Designing a minibinder against 6-phospho-beta-glucosidase

A loop tyrosine, offering both an aromatic face and a hydrogen-bonding hydroxyl, was the most distinctive residue of this site on bacterial 6-phospho-beta-glucosidase. The complexes described here were modeled, and every binding outcome is a prediction drawn from them, not a measurement.

Target: MLREHDLLPKIEPSDCQLIANGVVDLLGVNYYQPRRVKAKDIPTPQRQVKTPEDLFSFYEMPGRKVNPHRGWEIYEKGLYDILTDLKQNYGNIPCYISENGMGVEGEEQFSTPSGRVEDEYRIEFIREHLKWLHRALQEGCNCKGYHLWTFIDCWSWLNAYKNRYGLVRLNIADQSRVIKKSGYWFADVARQNGFN

Starting binder: GMSISIVKINGKETLVIIIPYRKINDDGDTLDVTYILPINKQKDGSLRILMLKFMRYRNKDGDDDDDLRMVFVENIYVV

Predicted complex (target, then binder):
Amino acid sequence: MLREHDLLPKIEPSDCQLIANGVVDLLGVNYYQPRRVKAKDIPTPQRQVKTPEDLFSFYEMPGRKVNPHRGWEIYEKGLYDILTDLKQNYGNIPCYISENGMGVEGEEQFSTPSGRVEDEYRIEFIREHLKWLHRALQEGCNCKGYHLWTFIDCWSWLNAYKNRYGLVRLNIADQSRVIKKSGYWFADVARQNGFN
Amino acid sequence: GMSISIVKINGKETLVIIIPYRKINDDGDTLDVTYILPINKQKDGSLRILMLKFMRYRNKDGDDDDDLRMVFVENIYVV
């Protein structure tokens, strides 16, 4: 049967070759949680596959560390796994960590009376990921930067403002902004180029 | 639709799943998203998939600023 050229995306033959040759314009690493997958009970027909999620079922690792305010697994070593994989199997292509962060629902419960959010959980999340990033760098991984998601609470496509990621809390009603404990911590990390 | 190809990556023949996807908005701009999933077998026999997300945006005018290619990387653990 004839191919439907009008419905197919323009697949550049060089897209695979760019990866094979280790030449890309921008390589970003977005890491929040590990994606663990297993085979689907009923496979999606090949012509109906639109995204990788159509190929697999999500797998919840028993005993995993979980963000209780979002339900996502916390696996900080996963950042190191990506970077060492890039080094070992992909020619150590230059990259950036373009997104890493922790979303929390109901975060106002951790506010002081003055309105400062005491988000120690976010500090721990970031600190542990940075420890793994540091190890990857010491092992020669070619990561050029780290961009936290995100500086200020923002709207999300799925959950509007329910899941807060920011170092700065946004009051939606009056647009006021209050720096969270993590915001002060992160500023100090950036100033010292390190932490304890 | 998906396809499967063998691509030499870093000197190694690698099985790759390719999932192209195109979206055209009401203004005629196109967003091409190509998922490229190289599959590597680990020493313990398990599979590790590196998901590469190539994104290419073109407005209908074909401006150079709108022909942006971006690659995002995510690691997939197969159990």

The 79-residue binder began with its third and fourth strands against that tyrosine, the target's Tyr90, and against the target's Pro52. Its fifth strand and flanking loops made backbone hydrogen bonds to the target's Gly28, Arg35 and Val37. Each design added substitutions to the best design so far. Substitutions always name binder residues.

Design 1. Asn10Arg/Asp32Glu/Ile36Asn replaced two residues with only glancing contacts and an isoleucine resting on the target's Asp15 and Cys16. The model suggested a looser binder than the start. Asn36 only grazed Cys16, neither new charge found a partner, and in a shifted pose binder Pro38 left target Tyr90. Lost nonpolar contact may have been the cost.

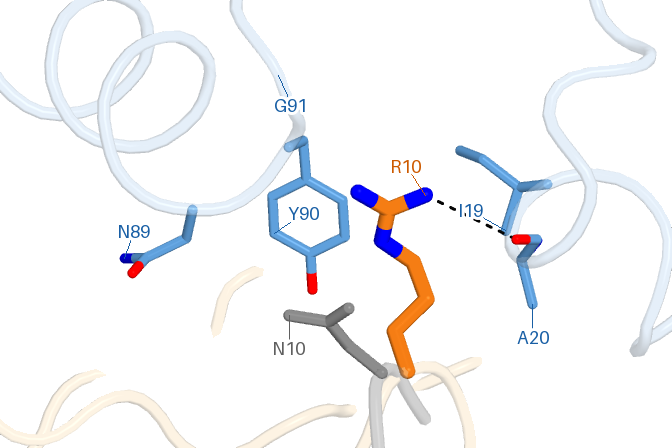
Asn10Arg near target Asn89 and Tyr90, with the old binder overlaid on the new pose (old side chain gray, new orange, target blue). Each close-up shows one of several predicted models, with close polar atoms joined by dashes; the discussion ignores those that don't recur across predictions.

Design 2. Asn40Asp/Phe54Met/Val78Ser changed a hydrogen-bond partner of target Tyr90, a ring lying on target Asp15 and Ile19, and a valine brushing target Val37. The predicted effect on binding was unfavorable. Met54 made no lasting contact, and Asp40 lost the hydrogen bond while placing its negative charge near target Asp85, a plausible source of repulsion.

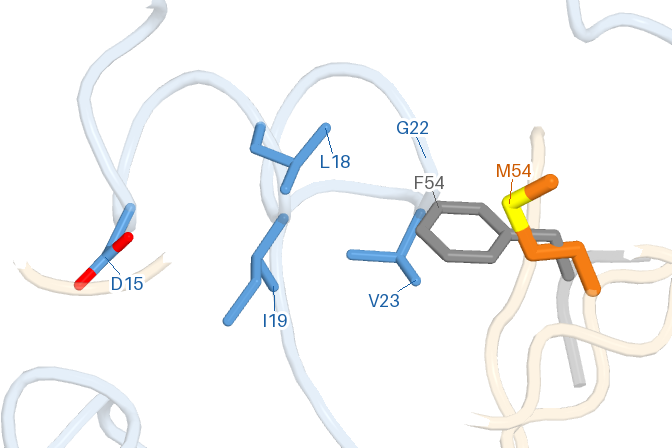
Phe54Met with target Asp15, Leu18 and Ile19.

Design 3. Tyr21Arg/Pro38His/Asn40Arg/Leu52Phe altered a marginal tyrosine, two residues touching target Tyr90, and a leucine against target Ile19. The set seemed to help predicted binding and became the best design so far. In a shifted pose, His38 and Arg40 both hydrogen-bonded to Tyr90, and Arg40 formed a salt bridge with target Asp85. Phe52 lay against the target's Leu7, Leu27 and Tyr90, while Arg21 reached its Thr51. Surrounding the tyrosine with polar and aromatic partners probably helped, although no substitution could be credited alone.

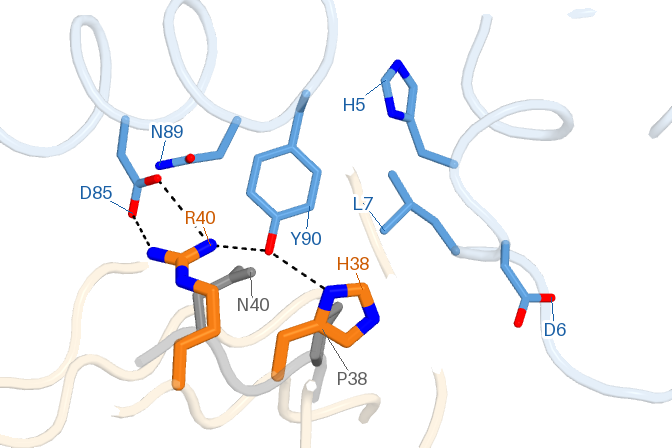
Asn40Arg and Pro38His with target Leu7, Asp85 and Tyr90.

Design 4. Ile19Val/Arg48Phe/Glu74Ala/Val79Ala involved an isoleucine spanning target Val49 through Pro52, salt bridges to target Asp85 and Arg35, and a valine on target Tyr59. Relative to design 3, it was predicted to bind worse. Val19 touched only Thr51 and both salt bridges disappeared, whereas Ala79 preserved its predecessor's contacts. Reduced packing and lost charge pairing were both possible causes.

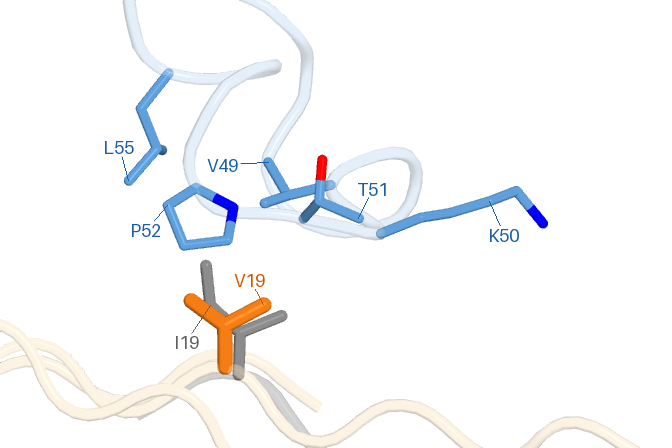
Ile19Val beside target Val49, Thr51 and Pro52.

Design 5. Arg21Tyr/Met51Ser/Arg56Asn replaced residues contacting the target's Thr51, Pro52 and Asp15, respectively. The computed verdict was much poorer binding. No reliable pose emerged, so new contacts could not be read. Serine offers little nonpolar surface to a proline ring, which may have mattered; Tyr21 had already been compatible with a pose in the starting binder.

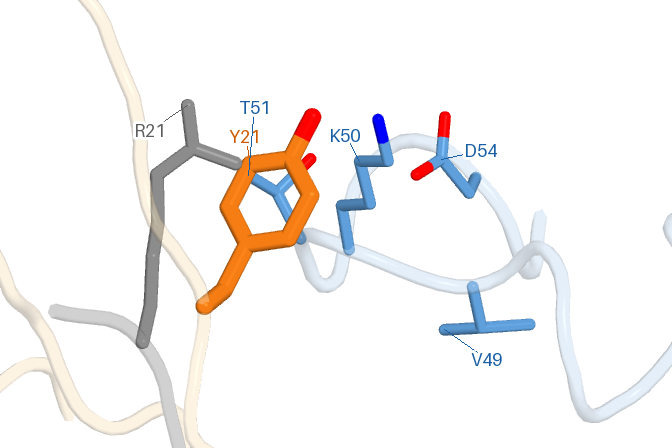
Arg21Tyr near target Lys50 and Thr51, with the variant overlaid on the earlier pose.

Design 6. Tyr35His/His38Pro/Arg40His/Asn75Gln changed a contact with target Pro52, both hydrogen-bond partners of target Tyr90, and a contact with target Ile82. It likely made a looser binder, according to the model. His35 lost its contact and Gln75 kept its own. Pro38 still touched Tyr90 but could not hydrogen-bond to it, and His40 retained its hydrogen bond without the salt bridge to target Asp85. A thinner polar network plausibly contributed.

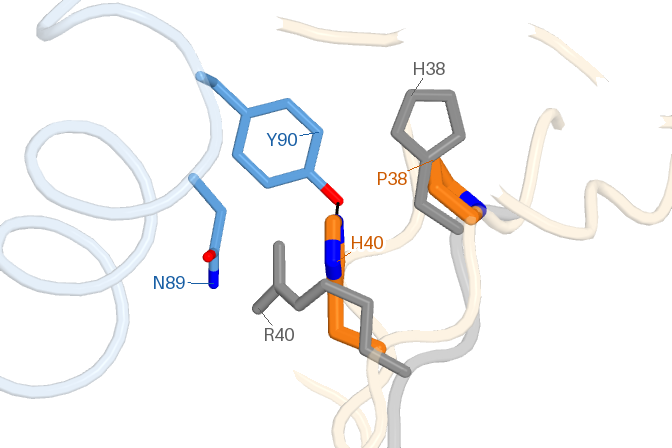
Arg40His and His38Pro with target Asn89 and Tyr90, the old binder overlaid on the new pose.

Design 7. Arg21Gln/Tyr35Gly/Phe54Leu shortened side chains resting on the target's Thr51, Pro52 and Leu8, respectively. On evaluation, the predicted effect was strongly unfavorable. None of the replacements held a contact, and the pose moved. Losing these supports together may explain the drop, and glycine may also have destabilized the binder's third strand.

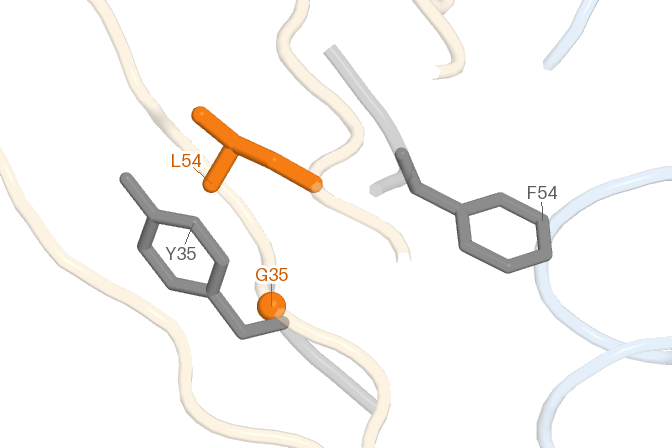
Phe54Leu and Tyr35Gly, the old binder overlaid on the new pose, with no target residue near enough to draw.

Design 8. Ile19Ala/Phe52Lys/Val71Thr replaced the isoleucine spanning target Val49 through Pro52 and two residues touching target Leu27. This seemed to hurt predicted binding severely. The model could not place the binder with confidence. Shrinking one hydrophobic side chain while adding charge and polarity beside Leu27 probably suited these nonpolar patches poorly.

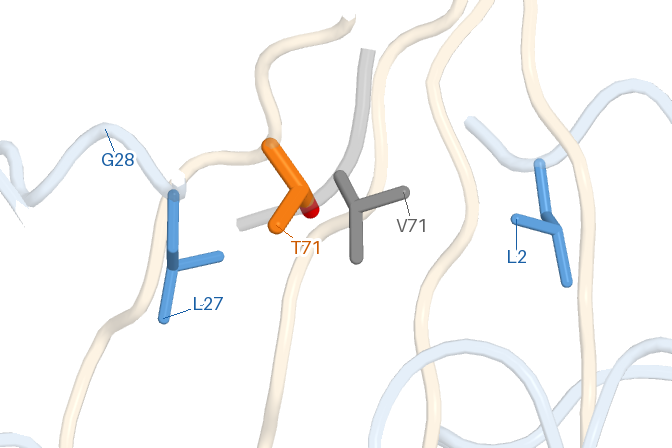
Val71Thr with target Leu27 and Gly28.

Design 9. Phe52Tyr/Arg56His/Arg69Phe/Val78Leu altered the ring against the target's Leu7, Leu27 and Tyr90, arginines at its Asp15 and Leu18, and a valine brushing its Val37. Relative to design 3, worse binding was expected. Tyr52 exchanged Leu7 for target Ile19, and His56 and Phe69 lost their contacts. Leu78 gained packing on the target's Val37, Lys38 and Phe56. With gains and losses so mixed, the contacts gave no clear explanation.

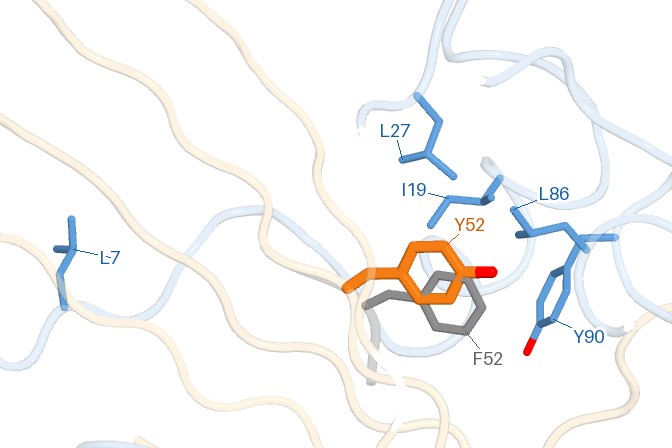
Phe52Tyr among target Leu7, Ile19, Leu27 and Tyr90.

Design 10. Ile36Phe/Phe52Leu/Phe54Leu changed two residues on target Leu8 and, at 52, the ring touching the target's Leu7, Leu27 and Tyr90. The prediction came down to poorer binding. Phe36 met target Asp15 and Cys16, Leu54 met target Leu18, and Leu52 touched only target Ile19. Uncovering Leu27 and Tyr90 without compensation may have contributed.

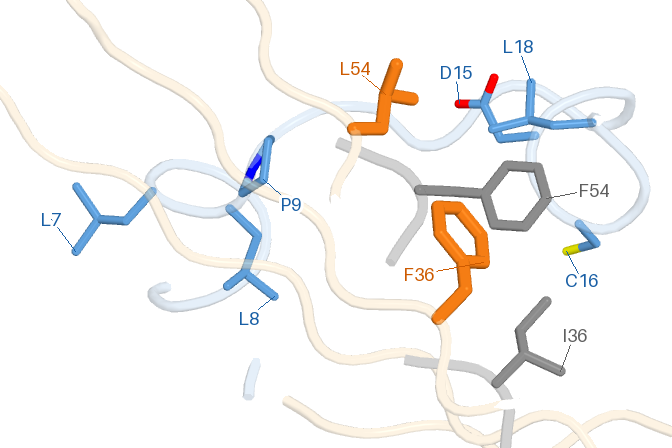
Phe54Leu and Ile36Phe near target Leu8, Asp15, Cys16 and Leu18.

Design 11. Tyr35Asp/His38Lys/Phe52Met replaced a contact with target Pro52 and two residues touching target Leu7 and Tyr90. The modeled binder was likely neither tighter nor looser, and design 3 remained the best so far. Asp35 still touched Pro52, and Met52 made only faint contacts. Lys38 lay on Tyr90 and formed a salt bridge with target Asp15, perhaps offsetting the missing ring. Neither aromatic residue therefore appeared indispensable.

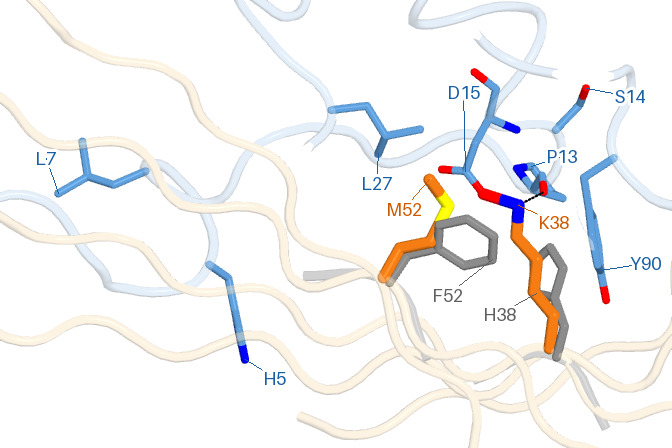
His38Lys and Phe52Met with target Asp15, Leu27 and Tyr90.

Design 12. Arg40Gln/Arg48Leu/Arg56Glu/Val79Ser exchanged both arginines paired with target Asp85, the arginine paired with target Asp15, and the valine at target Val37 and Tyr59. The computed call was unfavorable. All these salt bridges vanished, as did steady contact with target Tyr90 from position 40, and Ser79 lost the backbone hydrogen bond to Val37. Stripping positive charge from opposite an acidic surface was one likely factor.

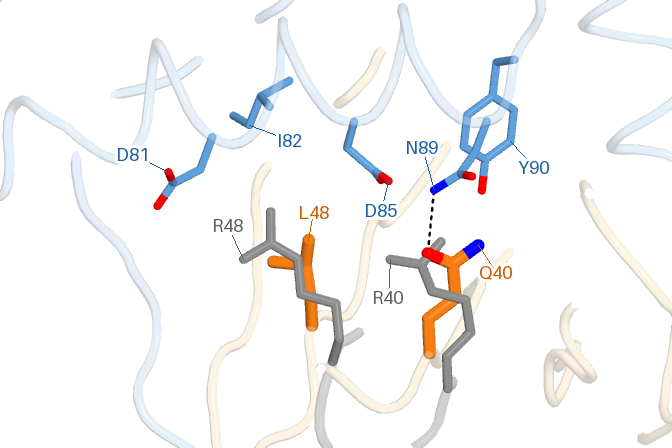
Arg40Gln and Arg48Leu with target Asp81, Asp85 and Tyr90.

Design 13. Ile4Thr/Ile17Tyr/Phe54Ile/Arg56Tyr changed a residue grazing target Gln46, contacts with target Leu55 and Leu8, and the salt bridge to target Asp15. The set seemed neutral for predicted binding and was not kept. No replacement held a steady contact, although the binder's Gly1 and Met2 formed backbone hydrogen bonds with target Val49 and Gln46. These positions appeared dispensable, making it doubtful that changes at 54 or 56 alone explained earlier losses.

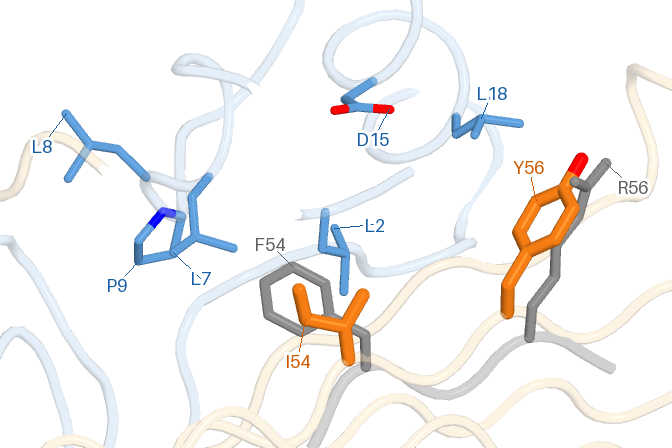
Phe54Ile and Arg56Tyr near target Leu8 and Asp15.

Design 14. Ile4Arg/Ile36Phe/Met51Ile/Phe52Ile replaced a marginal residue, contacts with target Leu8 and Pro52, and the ring against the target's Leu7, Leu27 and Tyr90. Relative to design 3, the model indicated that it probably bound worse. Arg4 found no partner, Ile51 kept Pro52, and Phe36 met target Ile11 and Cys16. Ile52 reached only target Ile19. As in design 10, bulk at 36 accompanied a shorter side chain at 52, so their effects could not be separated.

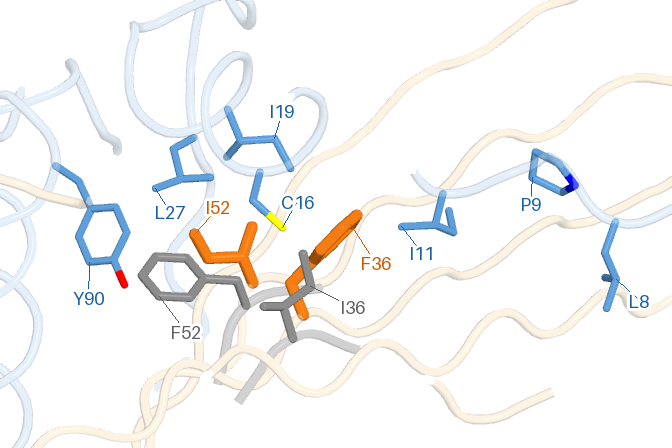
Ile36Phe and Phe52Ile with target Ile11, Cys16, Ile19 and Tyr90.

Design 15. Ile36Val/Val71Pro/Asn75Met altered residues touching the target's Leu8, Leu27 and Ile82, respectively. The predicted result was improved binding, and the substitutions were kept. In a shifted pose, Pro71 retained Leu27 and the backbone hydrogen bond to target Gly28 while adding target Val24, and binder Met70 settled on target Leu26 and Leu27. Met75 extended across the target's helical Asp81, Ile82 and Asp85. This broader packing apparently outweighed Val36 losing its contact and binder Arg48 leaving Asp85.

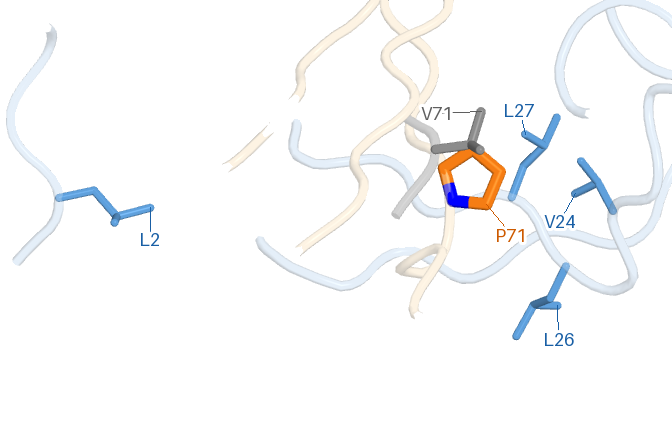
Val71Pro with target Val24, Leu26 and Leu27.

Design 15 was the best overall, with a confidently modeled interface and far better predicted binding than the start. It combined Tyr21Arg/Pro38His/Asn40Arg/Leu52Phe with Ile36Val/Val71Pro/Asn75Met.

Final binder: GMSISIVKINGKETLVIIIPRRKINDDGDTLDVTYVLHIRKQKDGSLRILMFKFMRYRNKDGDDDDDLRMPFVEMIYVV

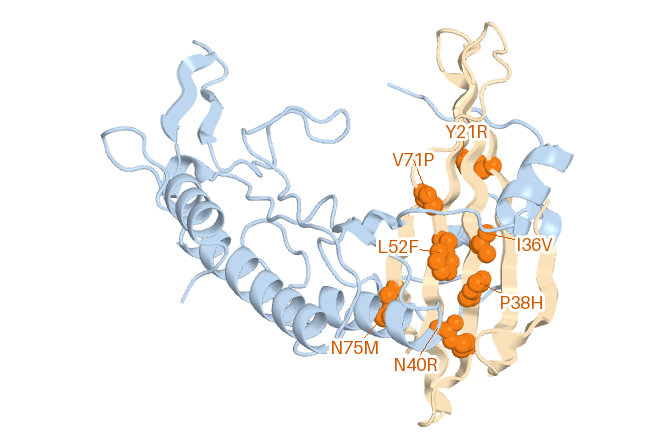
The final complex, with the target pale blue, the binder pale orange and side chains differing from the start as orange spheres.

The predictions favored surrounding target Tyr90 with histidine at binder position 38, phenylalanine at 52, and an arginine at 40 that also paired with target Asp85. Lysine at 38 with methionine at 52 was tolerated. Along target Val49 through Pro52, they favored keeping binder Ile19, Arg21 and Met51. They also favored nonpolar binder Pro71 and Met75, against target Leu27 and Ile82, while retaining the backbone hydrogen bonds to target Gly28, Arg35 and Val37 and binder Glu74's salt bridge to Arg35. Binder positions 4, 17, 54 and 56 looked more permissive.

Because substitutions came in groups, the warnings remained inferences. The predictions argued against negative charge facing target Asp85, smaller side chains at binder position 19, serine at 51, glycine at 35, and charged or polar replacements beside target Leu27.